Interviewer: Which surface of the target does this binder cover?

Designer: A helical face of the ATP synthase epsilon chain from a Puniceicoccaceae bacterium, where hydrophobic side chains lie among polar and charged ones. The structures, and every verdict on binding, are computed rather than measured.

Interviewer: The target sequence is: MLKLEIISPFEKVLSTEAKQVILPTQMGEVGLLKGHVPLMTQLKLGVLKVFSSGGEVSYAIKGGYAQLVANTVSVLTDEARASSDINAADLQTEISALEKKLVDLESEAEASGTKEHASAHQQERIREALRFCQLQASLLNQR

The starting nanobody, numbered sequentially rather than by an antibody scheme, is: DVQLVESGGGLVQPGGSLRLSCAASESYFSLFSMAWYRQGPGEQRELVAVISSDGTTKYADSVKGRFTISRDNAKNMVYLLMSNLRPEDTAVYYCNRVFLGPWGQGTQVTVSS

Predicted structure:
Amino acid sequence: MLKLEIISPFEKVLSTEAKQVILPTQMGEVGLLKGHVPLMTQLKLGVLKVFSSGGEVSYAIKGGYAQLVANTVSVLTDEARASSDINAADLQTEISALEKKLVDLESEAEASGTKEHASAHQQERIREALRFCQLQASLLNQR
Amino acid sequence: DVQLVESGGGLVQPGGSLRLSCAASESYFSLFSMAWYRQGPGEQRELVAVISSDGTTKYADSVKGRFTISRDNAKNMVYLLMSNLRPEDTAVYYCNRVFLGPWGQGTQVTVSS
Repeated sequence: MLKLEIISPFEKVLSTEAKQVILPTQMGEVGLLKGHVPLMTQLKLGVLKVFSSGGEVSYAIKGGYAQLVANTVSVLTDEARASSDINAADLQTEISALEKKLVDLESEAEASGTKEHASAHQQERIREALRFCQLQASLLNQR
Repeated sequence: DVQLVESGGGLVQPGGSLRLSCAASESYFSLFSMAWYRQGPGEQRELVAVISSDGTTKYADSVKGRFTISRDNAKNMVYLLMSNLRPEDTAVYYCNRVFLGPWGQGTQVTVSS
């Protein structure tokens, strides 16, 4: 069995044993089993899959970093959501709020003229959050 | 992987009408605001019309009163009804979620006498 830990800035999201972990890496999906050679890789926005004696569980991962050392898989990510924790109404509320923030930032930039350049990073962070919402929404259609 | 397919474009005379369709492959698109964009020859892609998840609509000034956006979430469809078409409406029209890519192939609308 592998040991798997998923960690975000505010909490340890998951600590469990797994038969296999599938990582969403920049180069594609990578499957990890007990005895796999040490690995360090960057994760893309995607689905992390955990196979255990209880079956398959999927997590939406907002990018990050993973390592495998001594049969322990450590995943560090800005945000993770178990497929079972995703709620369509909550997700729709979050999507609407993020869309409004982008509209507000665009309006603020037009009125100011100078804030257009200053807000570019914040706009991109909100677009990344929307992409993560889309990933979560796609898992609702698959369960 | 392409998840939105635009159709319904064609050649029309000035003053004519067309109805564009956008078929979404996944029902999750109903959670997002959806939009039609257009891109004329040598131009940047511009926003034409938006429909929010609750059905609220917004239009670019250049198309207000002539274009109507609608959606049918049960069929995973978004529509753009274009009336009183003008030569400056000539463009490739794209459907997508607001603020996100990637883009599909689009559908060509040509308004010419």

In its CDR3 loop, R97 lies against target Q134 and hydrogen-bonds to it. Is binding lost with R97F?

Designer: No, predicted binding rises greatly, and this variant becomes the running best. F97 only grazes Q134, so the benefit may come from neighbouring residues settling differently. Binder Y28 gains a hydrogen bond to target Q134, and binder F32 and V98 reach target C133 and E99, respectively, though some other contacts go.

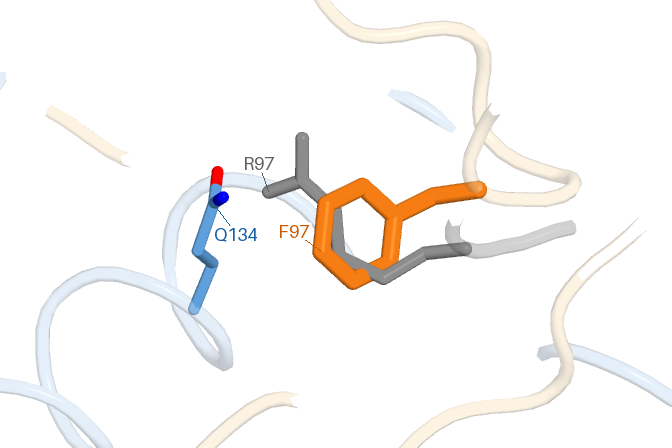
R97F beside target Q134, with the old side chain gray, the new one orange and target residues blue. Throughout, dashed lines are the polar contacts of just the one model drawn; the text goes by what most predictions agree on, which may be fewer bonds.

Interviewer: Binder S33 hydrogen-bonds to target E99, while binder F99 rests against target R127, L130, R131 and Q134. Is S33F with F99Q worth synthesizing for tighter binding?

Designer: No, it is predicted to bind far worse. No reliable complex emerges. Losing either the serine hydroxyl or the aromatic packing could be responsible.

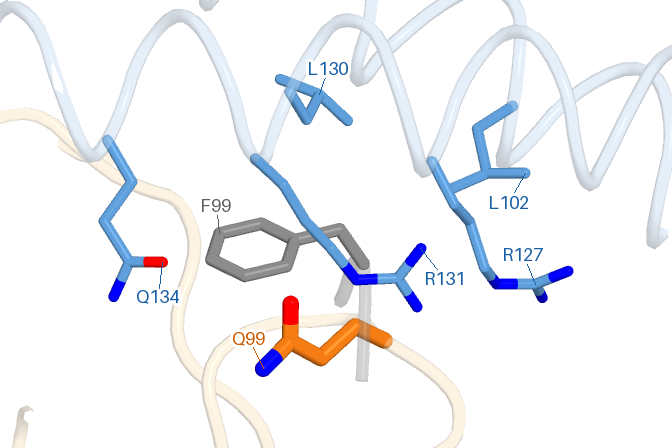
F99Q overlaid on the earlier pose, near target R127, L130, R131 and Q134.

Interviewer: Binder Y28 hydrogen-bonds to target Q134 and touches A137 and S138. How does Y28L, together with F99V at that ring beside target L130, affect recognition?

Designer: Predicted recognition suffers badly, and the binder's placement becomes uncertain. Removing two rings plausibly costs too much packing, but their shares can't be separated.

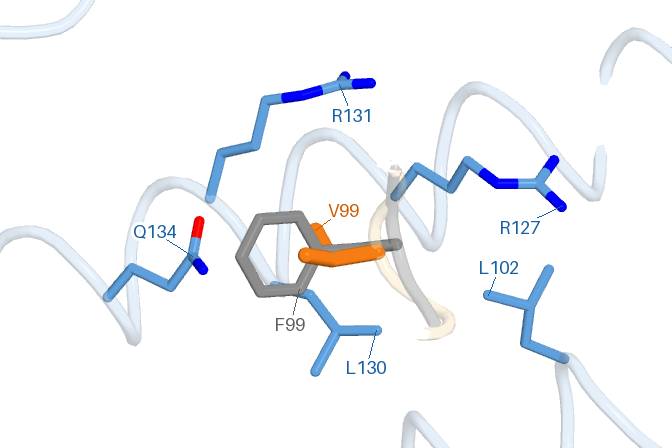
F99V near target R127, L130, R131 and Q134.

Interviewer: Tell me whether Y28M alone, replacing that tyrosine beside target Q134, affects binding.

Designer: It seems to: modelled binding weakens. M28 keeps only the contact with target A137. Binder E26 picks up a hydrogen bond to Q134, apparently too little to replace the tyrosine's contribution here.

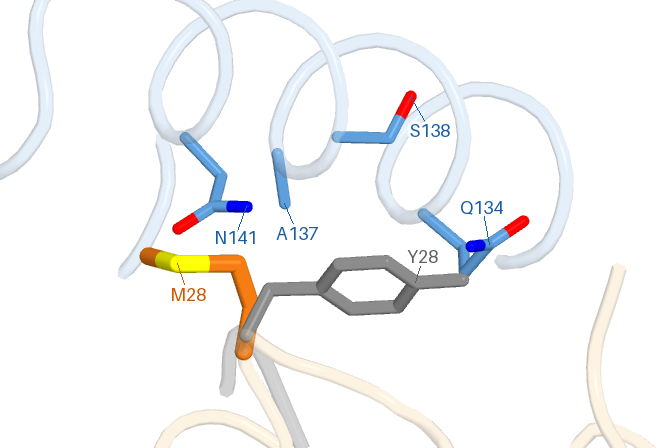
Y28M near target Q134, A137 and S138.

Interviewer: Binder F32 sits against target I95, C133 and Q134, and binder V98 against target E99. Is binding lost with F32W and V98I?

Designer: Yes, predicted binding declines. W32 keeps the same partners and I98 adds target L102 and R127, but binder Y28 loses target Q134 and S138 while gaining L140. The added bulk may displace it.

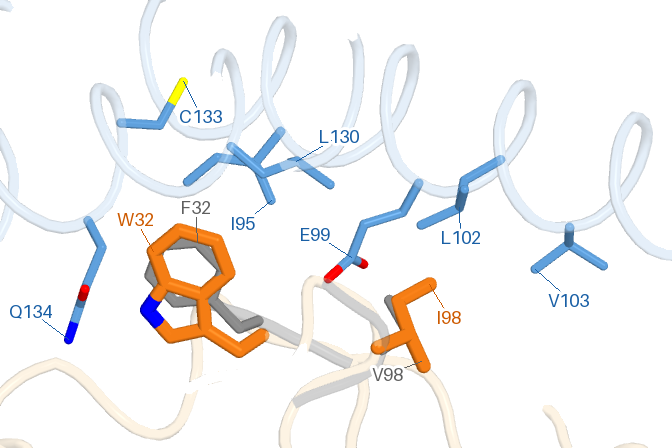
F32W and V98I among target I95, E99, L102, C133 and Q134.

Interviewer: Besides its packing, binder F99 makes a backbone hydrogen bond to target R131. Would F99W be worth making for tighter binding?

Designer: No, it is expected to bind worse. Tryptophan keeps the same partners and that bond, so the contacts don't explain the decline.

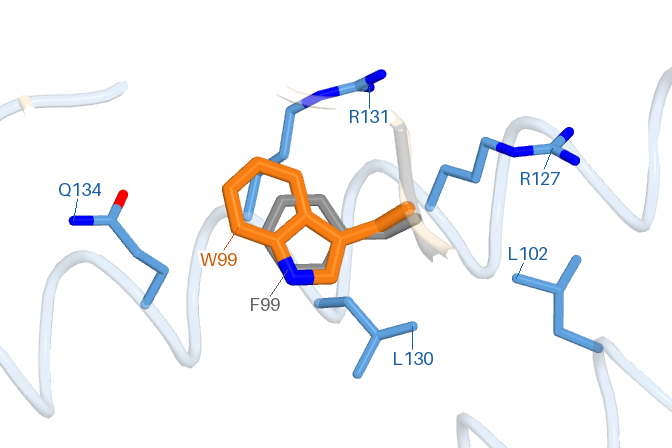
F99W near target R127, L130, R131 and Q134.

Interviewer: I wonder what F32Y does to recognition, adding a hydroxyl to the ring against target I95 and C133.

Designer: Recognition suffers greatly in the prediction, with no dependable binding arrangement. This largely nonpolar spot may bury the hydroxyl without offering it a hydrogen-bond partner.

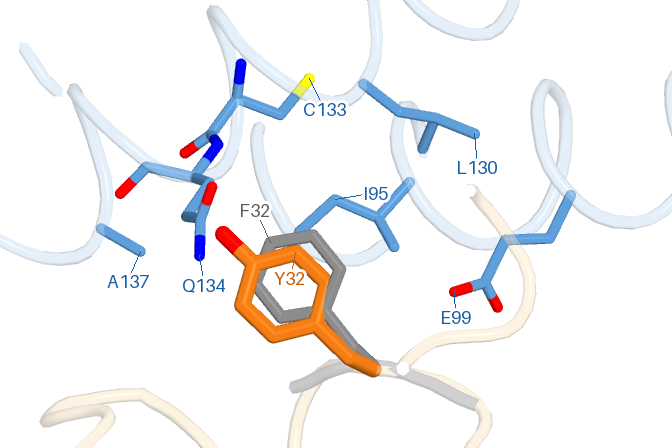
F32Y overlaid on the earlier pose, near target I95, C133 and Q134.

Interviewer: Binder Y28 and S33 hydrogen-bond to target Q134 and E99, respectively. Tell me whether Y28F with S33D affects binding.

Designer: It seems to: computed binding weakens sharply, and the contacts can't be trusted. Aspartate could repel the negative E99, and phenylalanine lacks tyrosine's hydroxyl. Either might contribute.

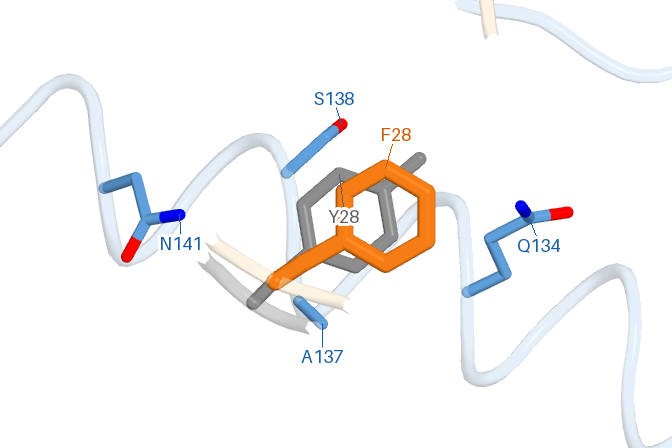
Y28F overlaid on the earlier pose, near target Q134, A137 and S138.

Interviewer: Binder F32 covers target I95 and C133, while binder L100 touches target R127 and makes a backbone hydrogen bond to R131. Is binding lost with F32V and L100M?

Designer: Yes, predicted binding falls steeply, leaving no convincing complex. Valine may underfill the ring's space, though the methionine could also matter.

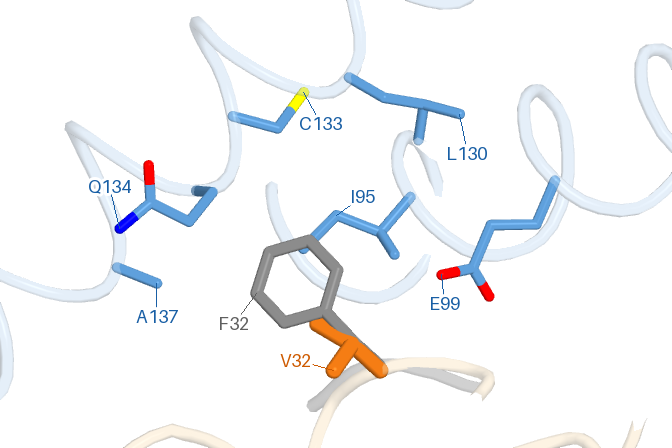
F32V near target I95, C133 and Q134.

Interviewer: Binder S33 holds target E99 through both side-chain and backbone hydrogen bonds. Is S33L worth synthesizing for a tighter binder?

Designer: No, it is predicted to bind far worse. This mutation alone leaves the binder without a clear placement, suggesting that a greasy side chain is a poor substitute for a polar partner to E99.

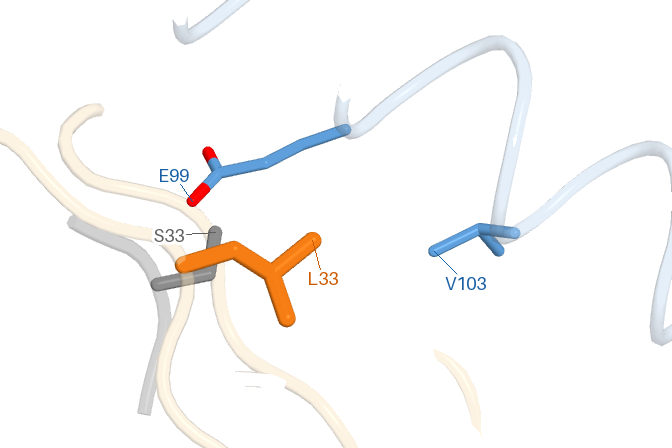
S33L near target E99 and V103.

Interviewer: Help me understand how F32Y with S33Y affects recognition, given the old residues' packing on target I95 and bonding to E99.

Designer: Modelled recognition suffers severely, and no trustworthy contacts emerge. F32Y was already very damaging alone, so this says little about S33Y.

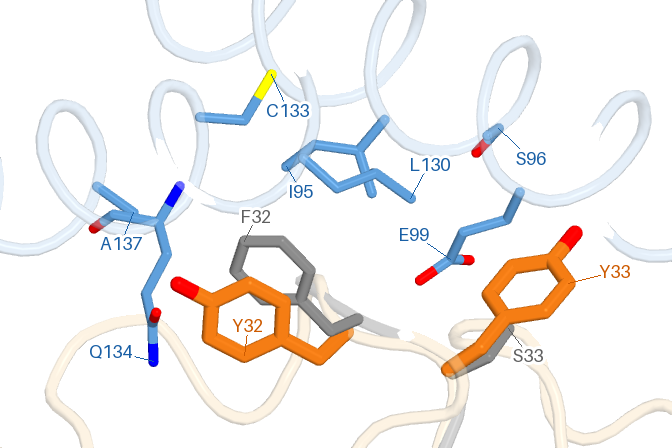
F32Y and S33Y overlaid on the earlier pose, near target I95, E99 and C133.

Interviewer: Binder S33 and V98 both contact target E99. Tell me whether S33Y with V98I changes binding.

Designer: It appears to: predicted binding is far weaker, with the docking unresolved. V98I appeared earlier in a well-defined complex, which casts suspicion on the tyrosine without isolating it.

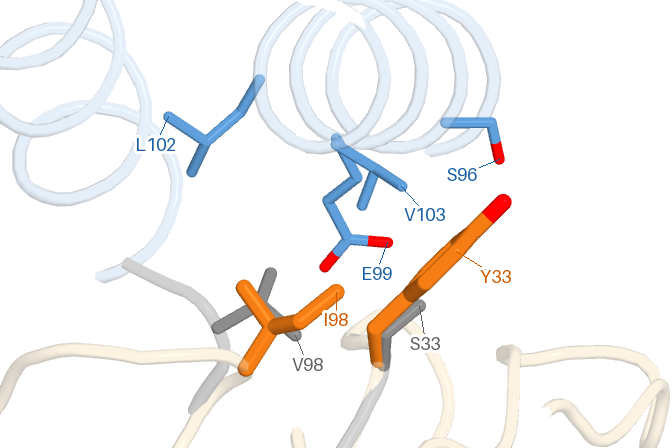
V98I and S33Y overlaid on the earlier pose, near target S96, E99 and L102.

Interviewer: Is binding lost with Y28V, which removes the ring lying along target Q134, A137 and S138?

Designer: Yes, computed binding declines. V28 touches target A137 and N141 but misses Q134 and S138. As with methionine, the lost contacts seem to go uncompensated.

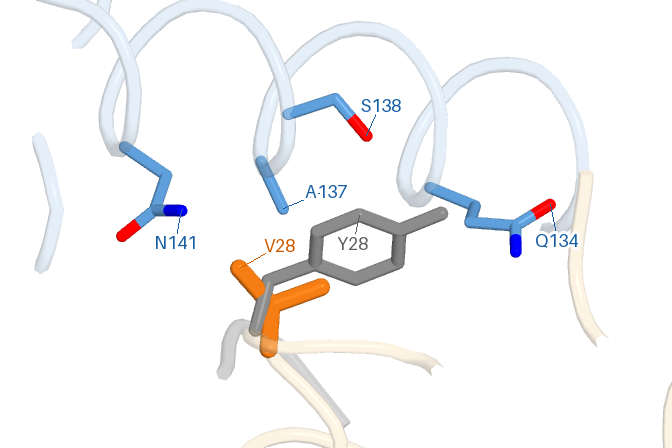
Y28V near target Q134, A137, S138 and N141.

Interviewer: S33D with F99L replaces the serine bonded to target E99 and the ring against target L130 and R131. Is that worth making for tighter binding?

Designer: No, expect far worse binding. There is no credible bound arrangement to inspect. Charge repulsion at E99 and reduced packing are both plausible causes.

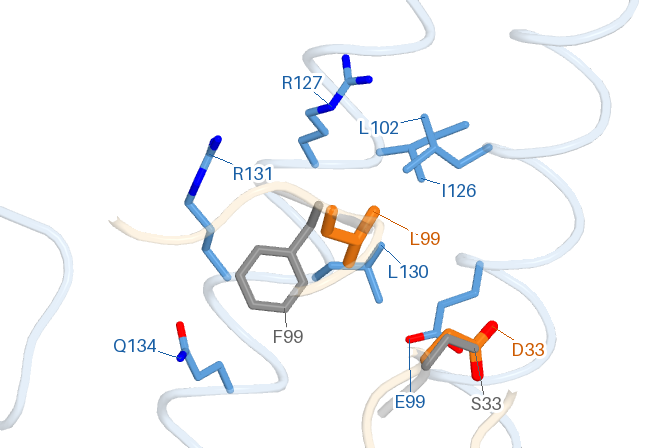
F99L and S33D overlaid on the earlier pose, near target E99, L130 and R131.

Interviewer: Binder L31 touches target I95 and makes a backbone hydrogen bond to Q92, while binder Y28 bonds to target Q134. What do Y28W and L31F do to recognition?

Designer: Predicted recognition improves, making this the running best. W28 loses the hydrogen bond but keeps the tyrosine's packing. F31 retains leucine's contacts and adds packing against target A88, Q92 and A137, and binder S53 regains a hydrogen bond to Q92. Broader hydrophobic coverage probably helps, though neither mutation can take sole credit.

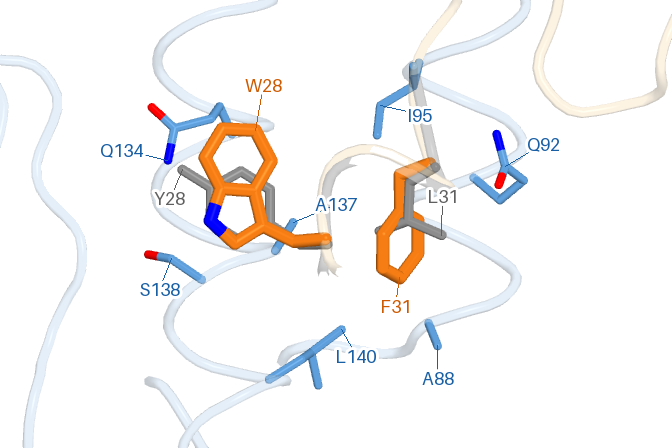
L31F and Y28W among target A88, Q92, I95, Q134 and A137.

Interviewer: In that design, binder F32 still meets target I95, C133 and Q134, and binder S33 bonds to target E99. Tell me whether F32W with S33R affects binding.

Designer: It seems to: modelled binding weakens. R33 forms salt bridges with target E99 and E106, but the binder shifts. Its W28 leaves target Q134 and S138 for A88 and L91, and its F31 loses A88. The new charge pairs apparently don't repay that rearrangement.

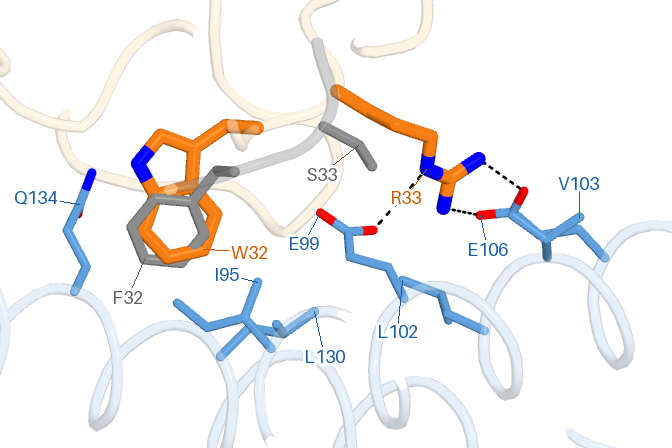
F32W and S33R among target I95, E99, E106 and Q134.

Interviewer: Binder W28 lies along target Q134, A137 and S138, and binder V98 touches target E99 and L102. Is binding lost with W28S and V98R?

Designer: No, a gain is predicted, and this becomes the running best. S28 touches only A137, while R98 forms a salt bridge with target E106. Binder F99 trades packing on target R127 and R131 for E99, L102 and V103. The charge pair may outweigh the lost ring, or binder F31 may make that ring dispensable, but neither idea is tested separately.

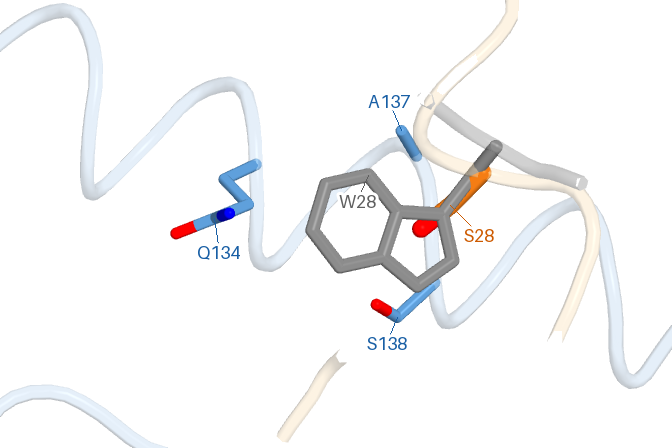
W28S near target Q134, A137 and S138.

Interviewer: Binder L100 now touches target L130 and Q134. Is L100I worth synthesizing for tighter binding?

Designer: Probably not; predicted binding looks about the same, so leucine stays. I100 adds target R127 and R131, and binder E26 gains a hydrogen bond to target S138, but these extra contacts bring no evident benefit.

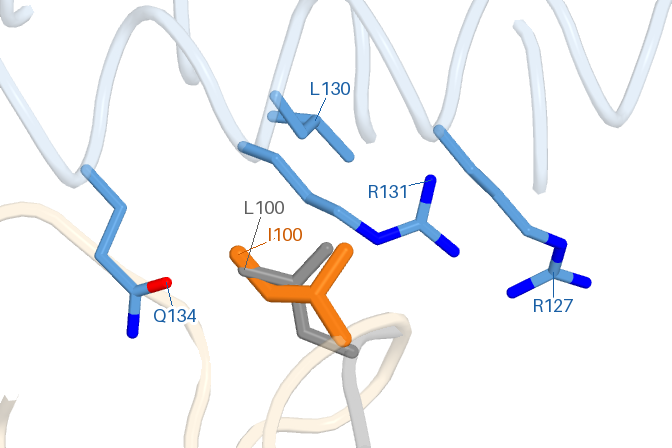
L100I near target R127, L130, R131 and Q134.

Interviewer: Which design is best overall?

Designer: The one carrying Y28S, L31F, R97F and V98R, predicted to bind far better than the start. Its sequence is: DVQLVESGGGLVQPGGSLRLSCAASESSFSFFSMAWYRQGPGEQRELVAVISSDGTTKYADSVKGRFTISRDNAKNMVYLLMSNLRPEDTAVYYCNFRFLGPWGQGTQVTVSS

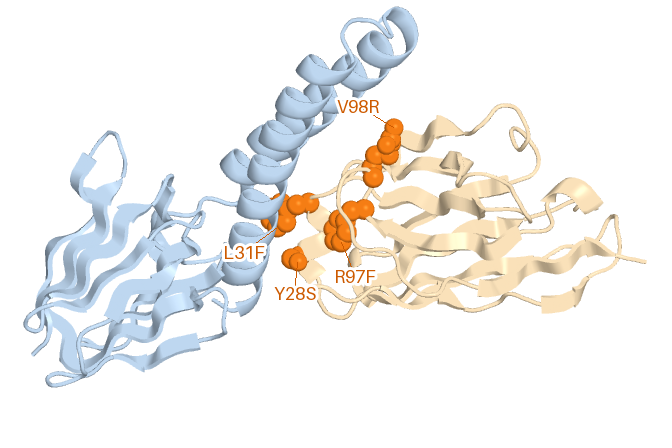
The final complex, with the target pale blue, the binder pale orange and side chains that differ from the start as orange spheres.

Interviewer: What does this target want from a binder?

Designer: The predictions favor a hydrophobic centre with polar anchors. In CDR1, binder F31 spans target A88, L91, I95, A137 and L140, binder F32 covers target I95, C133 and Q134, and the small, polar binder S33 hydrogen-bonds to target E99. Further hydrogen bonds link binder E26 and S27 to target N141, and binder S53 to target Q92.

In CDR3, they favor phenylalanine over arginine at 97, and phenylalanine at 99, with leucine or isoleucine at 100. The best design also places a positive charge at 98, opposite target E106.

They argue against a hydroxyl on the ring at binder position 32, leucine at 33 and tryptophan at 99. Paired mutations also cast doubt on acidic or aromatic residues at 33, resizing 32 and shrinking 99. Giving up the ring at 28 is unfavorable alone, yet serine works there alongside F31 and R98, so that position has to be judged with the rest of the interface.